# Shaping a minibinder against an archaeal HMG-CoA reductase

The target is hydroxymethylglutaryl-CoA reductase from Candidatus Bathyarchaeota archaeon, possibly a single domain of it: MASYYLPYVKGSMENVDLDEDGVKETLVLKFQNRVGSGTASVDLKVFVDGVDYTEKSSIKIADGEPKPLKPNMYVTSYYGDEIAILINHGGEVKPGKHKVTLKISVNWETYETTIEDEVK

The starting design is a minibinder of 65 residues: GYSFEEYKEAMAKARSILKNGEAKKYSLEELEKLVEIARKYQGKNGFFSSETFLLLFFLLIAYNN

Structure prediction before any mutation:
């Protein structure tokens, strides 16, 4: 009930076979844009269980093409969009609890938060 | 609508909550109020600034955990 207004979609952390080669190489996290519409210059770093995967990560807005994370990249999202972070882990992350840490830079300040979810 | 001062106060609170790691200290309703203030303040202008969008989006992520 309360999760309908939360950006992160609990239970969305899963291994996915994006290139359809039979290996689920990509860890996915999904968010819902319940904030509003806008264009942002995003400087995002992604860590999985303490390991930096930023250079292997992409962001996908709604039905758009995944875009590799880059410093100060511009993204546009509308209210209601699904936003996905796609992390090319290279293999399946083991079932169980995992922590994904997101770090953003905004106006010379850095903010971070950690998402914990169950991978099946 | 909301005034510019109310918007500034909402954004200052959002930054403080994130910086101090205190998102879970607040109810979802309290955090969503900050989003509402920003959204209704910006409604006549059509879109969020980059800072407003990122901070509020990140604030709601921090609450979820």
């Amino acid at each position: 009930m309360a999760s309908y207004y939360l950006p992160y979609v609990k239970g969305s952390m899963e291994n996915v076979d994006l290139d359809e080669d039979g290996v689920k190489e990509t860890l996915v996290l999904k968010f819902q844009n319940r904030v509003g519409s806008g264009t942002a210059s995003v400087d995002l770093k992604v860590f999985v269980d303490g390991v930096d995967y930023t250079e292997k990560s992409s962001i996908k807005i709604a039905d758009g093409e995944p875009k590799p994370l880059k410093p100060n990249m511009y993204v546009t999202s509308y209210y209601g969009d699904e936003i996905a972070i796609l992390i090319n882990h290279g293999g399946e992350v083991k079932p169980g609890k995992h922590k994904v840490t997101l770090k953003i830079s905004v106006n010379w300040e850095t903010y971070e938060t950690t998402i914990e979810d169950e991978v099946k | 609508g909301y005034s510019f001062e109310e918007y500034k106060e909402a954004m200052a609170k959002a930054r403080s909550i994130l910086k101090n790691g205190e998102a879970k200290k607040y109810s979802l309703e309290e955090l969503e109020k900050l989003v509402e203030i920003a959204r209704k303040y910006q409604g006549k202008n059509g879109f969020f600034s980059s800072e407003t969008f990122l901070l509020l989006f990140f604030l709601l992520i921090a609450y979820n955990n």

The site consists of strands and neighbouring loops. Binder helix 3 lies across a largely hydrophobic surface that includes target F31, A40, I104, V106 and I115, and reaches the loop around target P7. The binder loop preceding that helix follows target V35 to G38. Helix 2 meets target Y5 and V35, while helix 1 contacts target Y111 and forms a salt bridge with target E109.

All structures here are predictions, and each verdict on binding is computed from them rather than measured. Every mutant is compared with the parent sequence, meaning the best design up to that point.

## Helix 3 and the loop before it

What does I61L, near the end of binder helix 3, do to the design?

Result: The replacement is predicted to improve binding. Leucine keeps the contacts of isoleucine with target P7, F31, T113 and I115, and also reaches target Y8. The two side chains are equal in size, so branching farther from the backbone probably suits this hydrophobic patch better. L61 enters the parent sequence.

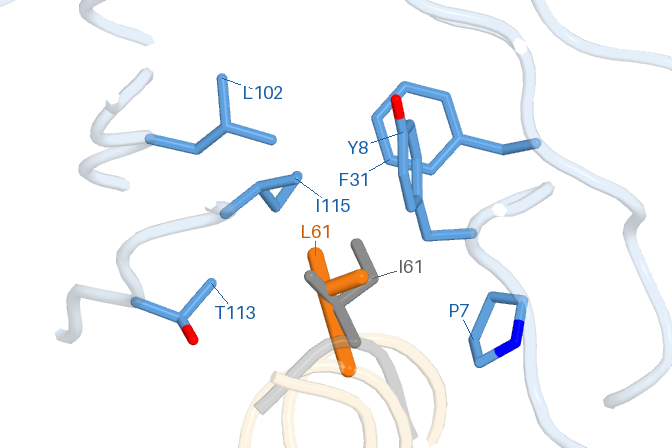
I61L among target P7, Y8, F31, T113 and I115, with the old side chain gray, the new one orange and target residues blue. Dashes in these pictures mark polar contacts in a single prediction; some don't hold up in repeat predictions, and the text doesn't count them.

How does F53S, earlier in the same helix, compare with that parent sequence?

Result: Predicted binding is reduced. The phenylalanine ring rests against target N33 and G36, whereas serine only grazes target V35 to S37. Hydrogen bonds from binder F48 and S50 to the target backbone also disappear, suggesting that the ring helps seat its neighbours. F53 stays.

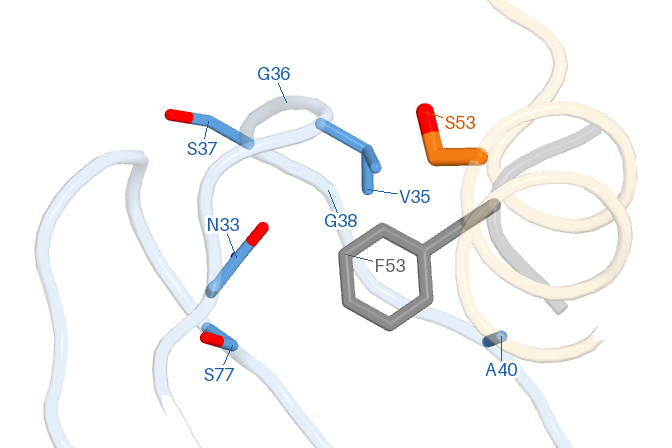
F53S beside target N33, V35, G36, S37 and S77.

What follows from G46L, in the binder loop before helix 3?

Result: This mutant is predicted to bind less well, and glycine is kept. Both residues make only marginal contact with target S37. Far away, binder N64 loses its hydrogen bond to the backbone of target Y8, but the local contacts do not explain the outcome.

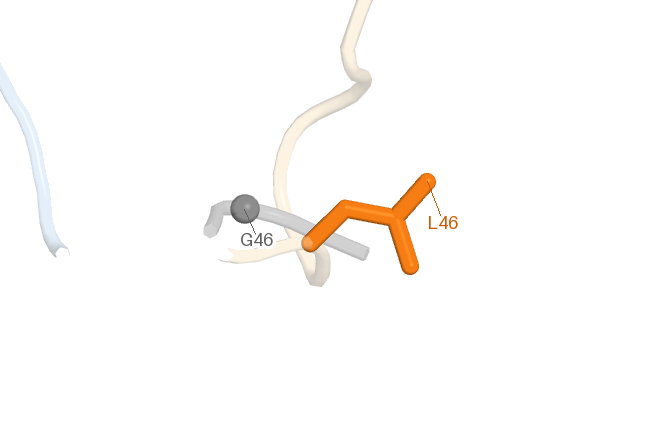
G46L, with no target residue near enough to be drawn.

What if L54F exchanges an aliphatic side chain for an aromatic one in helix 3?

Result: The exchange is predicted to impair binding. Leucine sits against target A40, I104 and V106, while the mutant cannot be placed reliably on the target. A rigid ring may be too large for that space, though there are no dependable new contacts to confirm it. L54 remains.

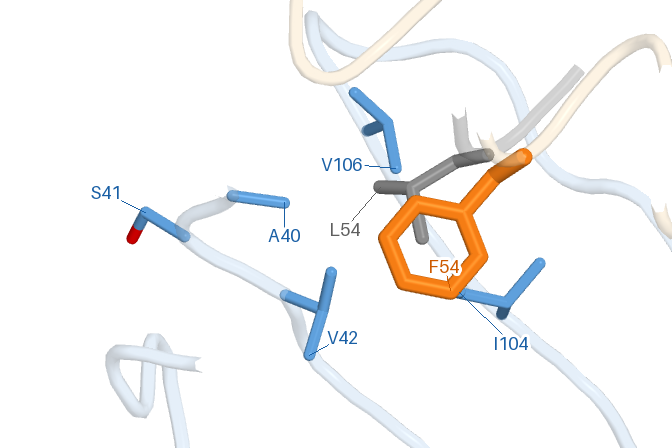
L54F with target A40, S41, V42, I104 and V106.

## Contacts along the helices

How does the binder respond to V35Y in its helix 2?

Result: Predicted binding falls. Binder V35 touches the target's own V35. Tyrosine preserves that contact, adds a hydrogen bond to the same residue's backbone and reaches target Y5. However, binder L28, L55 and F58 lose contact with target L6, V106 and Y111, respectively. The larger ring may shift the binder at the expense of packing elsewhere, and valine is retained.

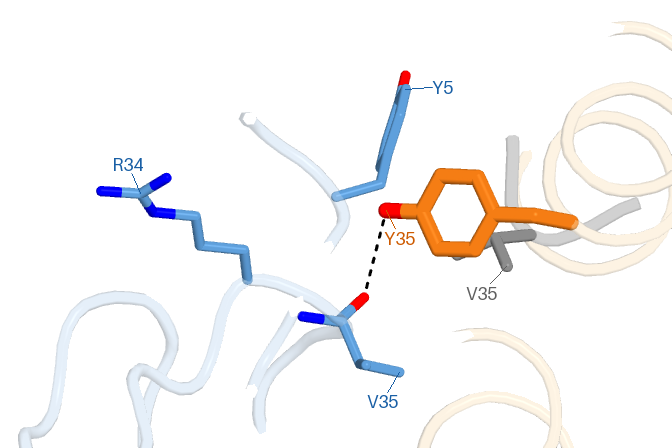
Binder V35Y near target Y5, R34 and V35.

What happens when E51T, L55A and L61Y arrive together in helix 3?

Result: Predicted binding is greatly reduced, and none is carried forward. In the parent sequence, E51 touches target V106 and hydrogen-bonds to target N107, L55 meets target V106 and Y111, and L61 occupies the patch around target F31. The mutant has no trustworthy bound arrangement, and this comparison alone cannot assign the loss to any one replacement.

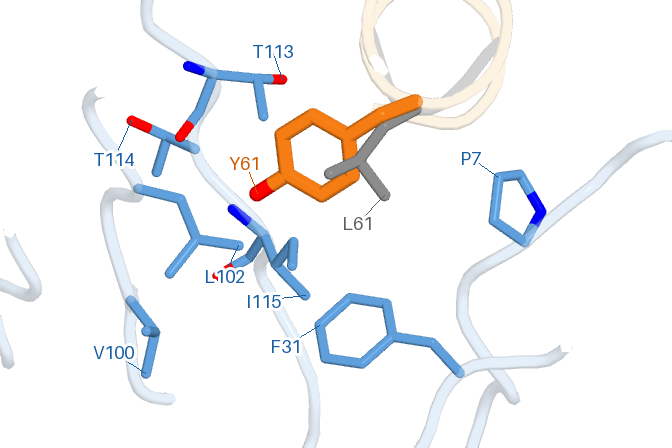
L61Y in the triple mutant, overlaid on the parent sequence's pose, with target P7, F31, L102, T113 and I115.

What about L61A, which shortens that helix 3 side chain to a methyl group?

Result: Alanine is predicted to impair binding. It retains only faint contact with target P7 and T113, and no longer reaches target Y8, F31 or I115. Contacts elsewhere also go, including that of binder E32 with target Y5. The patch is probably left underfilled, and leucine stays.

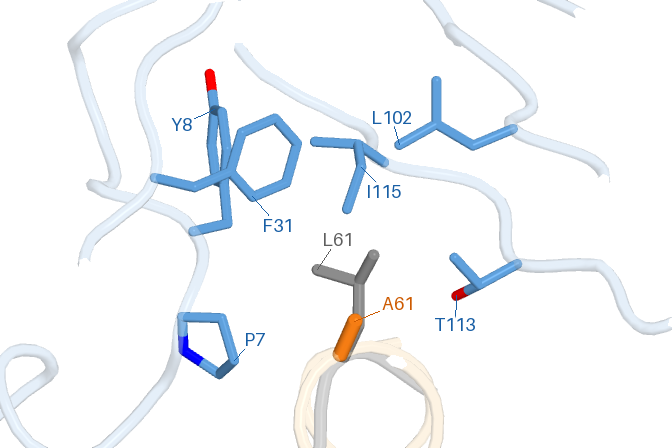
L61A among target P7, Y8, F31, T113 and I115.

Does F4E, which puts a negative charge early in binder helix 1, make a difference?

Result: Predicted binding is essentially unchanged, and F4 is kept. Neither side chain engages the target consistently. The hydrogen bond from binder N64 to target Y8 is lost here too, so its loss alone is unlikely to explain the earlier G46L outcome.

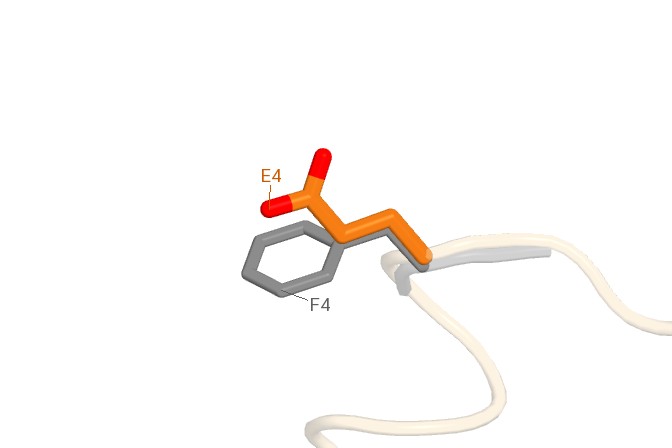
F4E, with no target residue within drawing distance.

What comes of R39S, a shorter, uncharged side chain in helix 2?

Result: The mutant has reduced predicted binding. In the parent sequence, arginine lightly brushes target R34, V35 and Y79, and serine brushes only target V35. Binder V35 and L55 also lose their packing against target V35 and V106, respectively. The long side chain may steady this edge more than its light contacts suggest. R39 is retained.

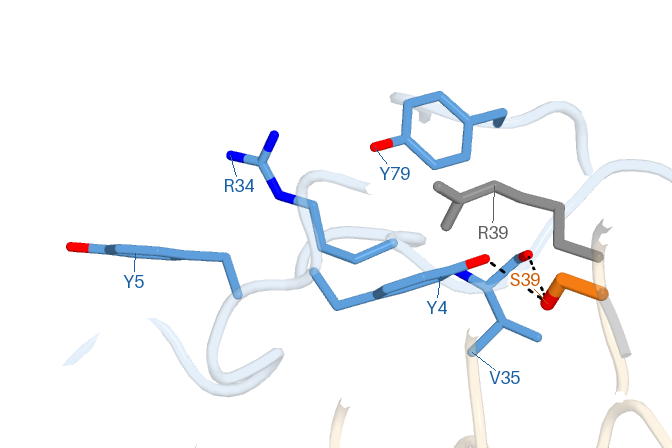
R39S near target Y5, R34, V35 and Y79.

## Helix 3 over the target strands

How does L61Q fare, with a polar side chain of roughly leucine's size?

Result: It is predicted to impair binding. Glutamine hydrogen-bonds to the backbone of target Y8 and still touches target T113, but gives up target P7, F31 and I115. Other contacts rearrange: binder S50 gains a hydrogen bond to target T39, while binder E51 loses its bond to target N107. The new polar contacts apparently do not repay the lost hydrophobic packing, and L61 remains.

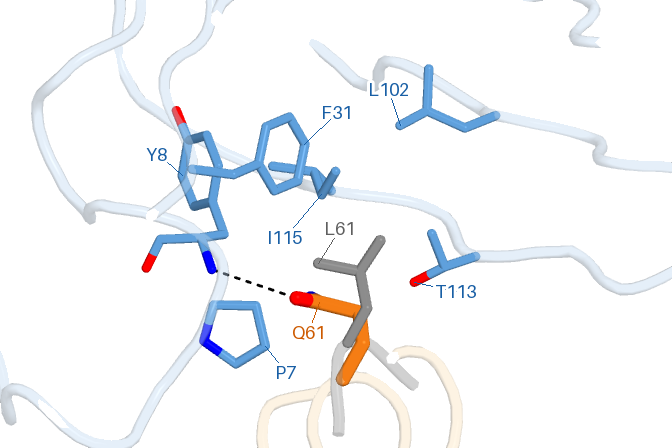
L61Q with target P7, Y8, F31, T113 and I115.

What is the effect of L55F, in the middle of helix 3?

Result: Predicted binding stays about the same. Phenylalanine meets target V106 and Y111 just as leucine does. Elsewhere, binder R39 gains contact with target Y79 and binder L61 loses target P7. There seems to be room for a ring here but little reward for it, and the parent sequence keeps leucine.

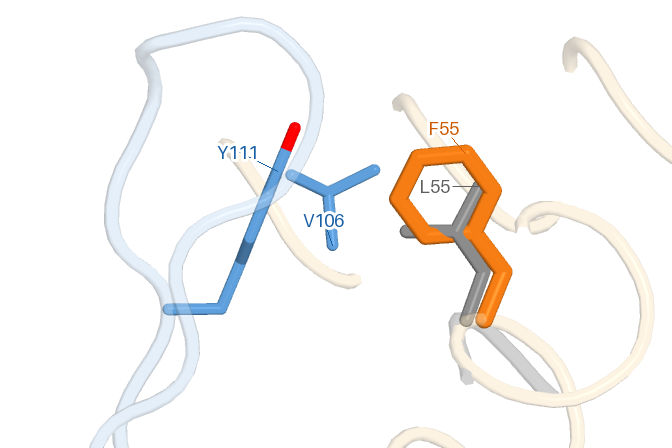
L55F beside target V106 and Y111.

And what does L61Y do on its own?

Result: Tyrosine is predicted to impair binding severely and is not adopted. Leucine's contacts with target P7, Y8, F31, T113 and I115 give way to a complex too uncertain to interpret. A bulky ring with a hydroxyl plausibly cannot fit where leucine does. This replacement could account for the triple mutant's large loss, although the separate effects of E51T and L55A remain unknown.

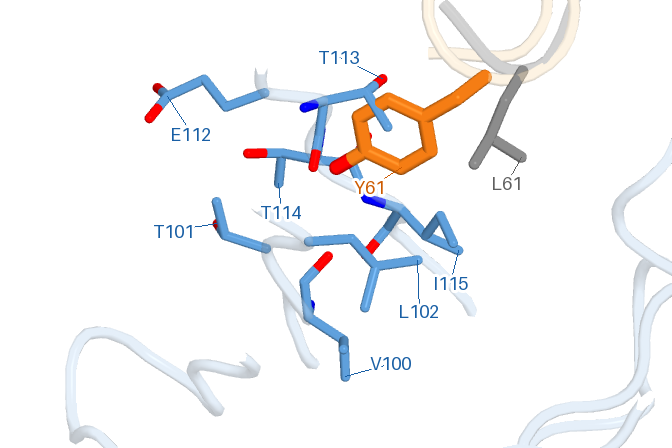
L61Y overlaid on the parent sequence's pose, with target V100, L102, T113 and I115.

## The binder loop and the adjoining helix

What happens with G46N, a small polar side chain in the binder loop?

Result: Predicted binding is effectively unchanged, so glycine stays. Like glycine, asparagine only skims target S37. Asparagine often tolerates the backbone angles that glycine adopts in loops, which might explain why it differs from leucine here, but the contacts do not settle this.

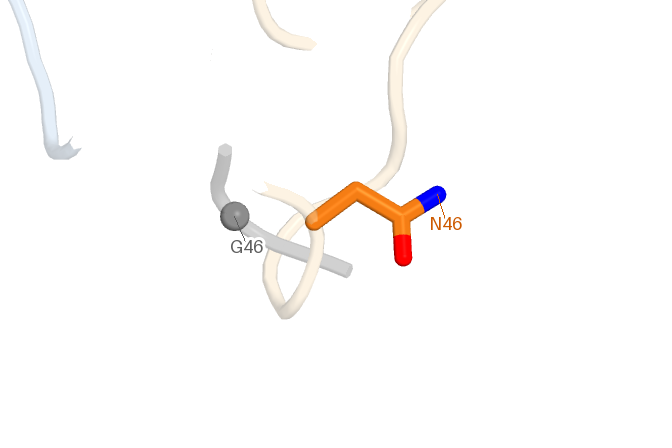
G46N, with no target residue close enough to appear.

How does F48L, two residues along the loop, turn out?

Result: Predicted binding is improved, and L48 joins the parent sequence. Both side chains lie against target V35 and G36, and the backbone-to-backbone hydrogen bond with target S37 persists. A distant hydrogen bond appears between binder N65 and target K10. Leucine may fit this stretch more comfortably, though the unchanged local contacts offer no clear reason.

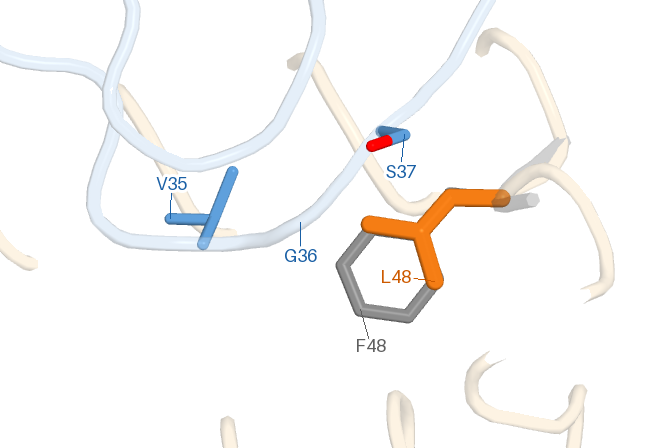
F48L alongside target V35, G36 and S37.

What about its loop neighbour, with F47M?

Result: The replacement leaves predicted binding much as it is. Methionine holds on to target S37 and G38 but lacks the ring's contacts with target T76 and Y78, which therefore seem dispensable. Binder N65 trades its hydrogen bond to target K10 for contact with target T114. F47 is kept.

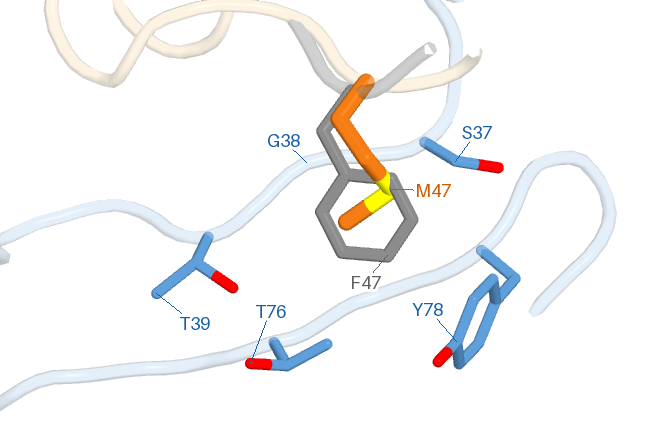
F47M with target S37, G38, T76 and Y78.

What follows when G46R in the loop is combined with L55I and N64Q in helix 3?

Result: Together they are predicted to improve binding, and all three are carried forward. R46 has no persistent target contact, where glycine skims target S37. I55 preserves leucine's contacts with target V106 and Y111. Q64 keeps asparagine's contacts with target L6 and Y8, including the hydrogen bond to the Y8 backbone, but drops target P7. Binder F58 also loses target Y111 and E112. These contacts do not explain the gain, and no single replacement can be credited.

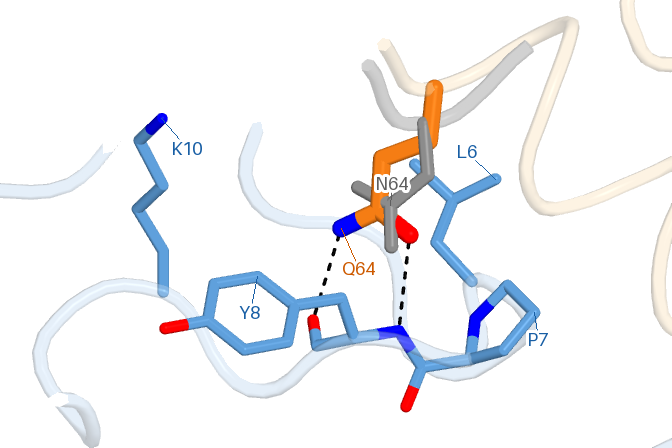
N64Q in this triple mutant, beside target L6, P7, Y8 and K10.

## The whole interface

The best design overall carries G46R, F48L, L55I, I61L and N64Q, and its predicted binding is greatly improved over the start: GYSFEEYKEAMAKARSILKNGEAKKYSLEELEKLVEIARKYQGKNRFLSSETFLILFFLLLAYQN

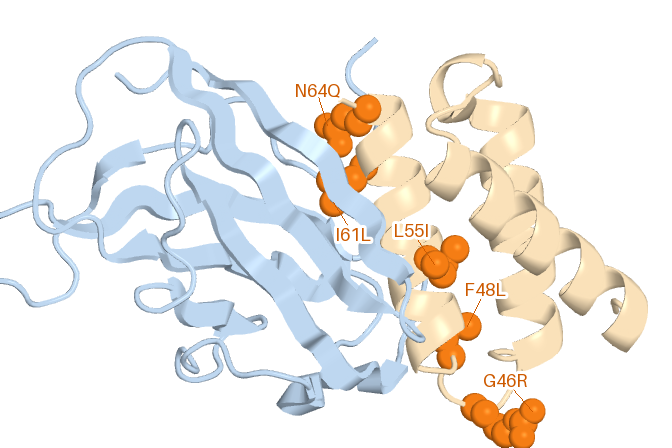
The whole final complex, with the target pale blue, the binder pale orange and side chains that differ from the start as orange spheres.

What does this target want from a binder? The predictions favor a hydrophobic face on helix 3, formed by binder F53, L54, I55, F57, F58 and L61. At position 61, leucine suits the patch around target P7, Y8 and F31 better than isoleucine does. Position 54 prefers leucine to phenylalanine, and position 53 prefers phenylalanine to serine. Position 55 is more permissive, with leucine, phenylalanine and isoleucine all reaching target V106 and Y111.

Around that face, the predictions favor leucine at binder position 48, whose backbone pairs with target S37, along with a compact valine at 35 and a long arginine at 39. Position 47 accepts phenylalanine or methionine. The modelled rim is polar: binder K19 forms a salt bridge with target E109, and binder S50, E51 and Q64 hydrogen-bond to target S41, N107 and Y8, respectively.

The predictions argue against leucine at binder position 46, added aromatic bulk at 35 or 54, and serine at 39 or 53. At position 61 they disfavor a very small or polar side chain, and tyrosine most of all.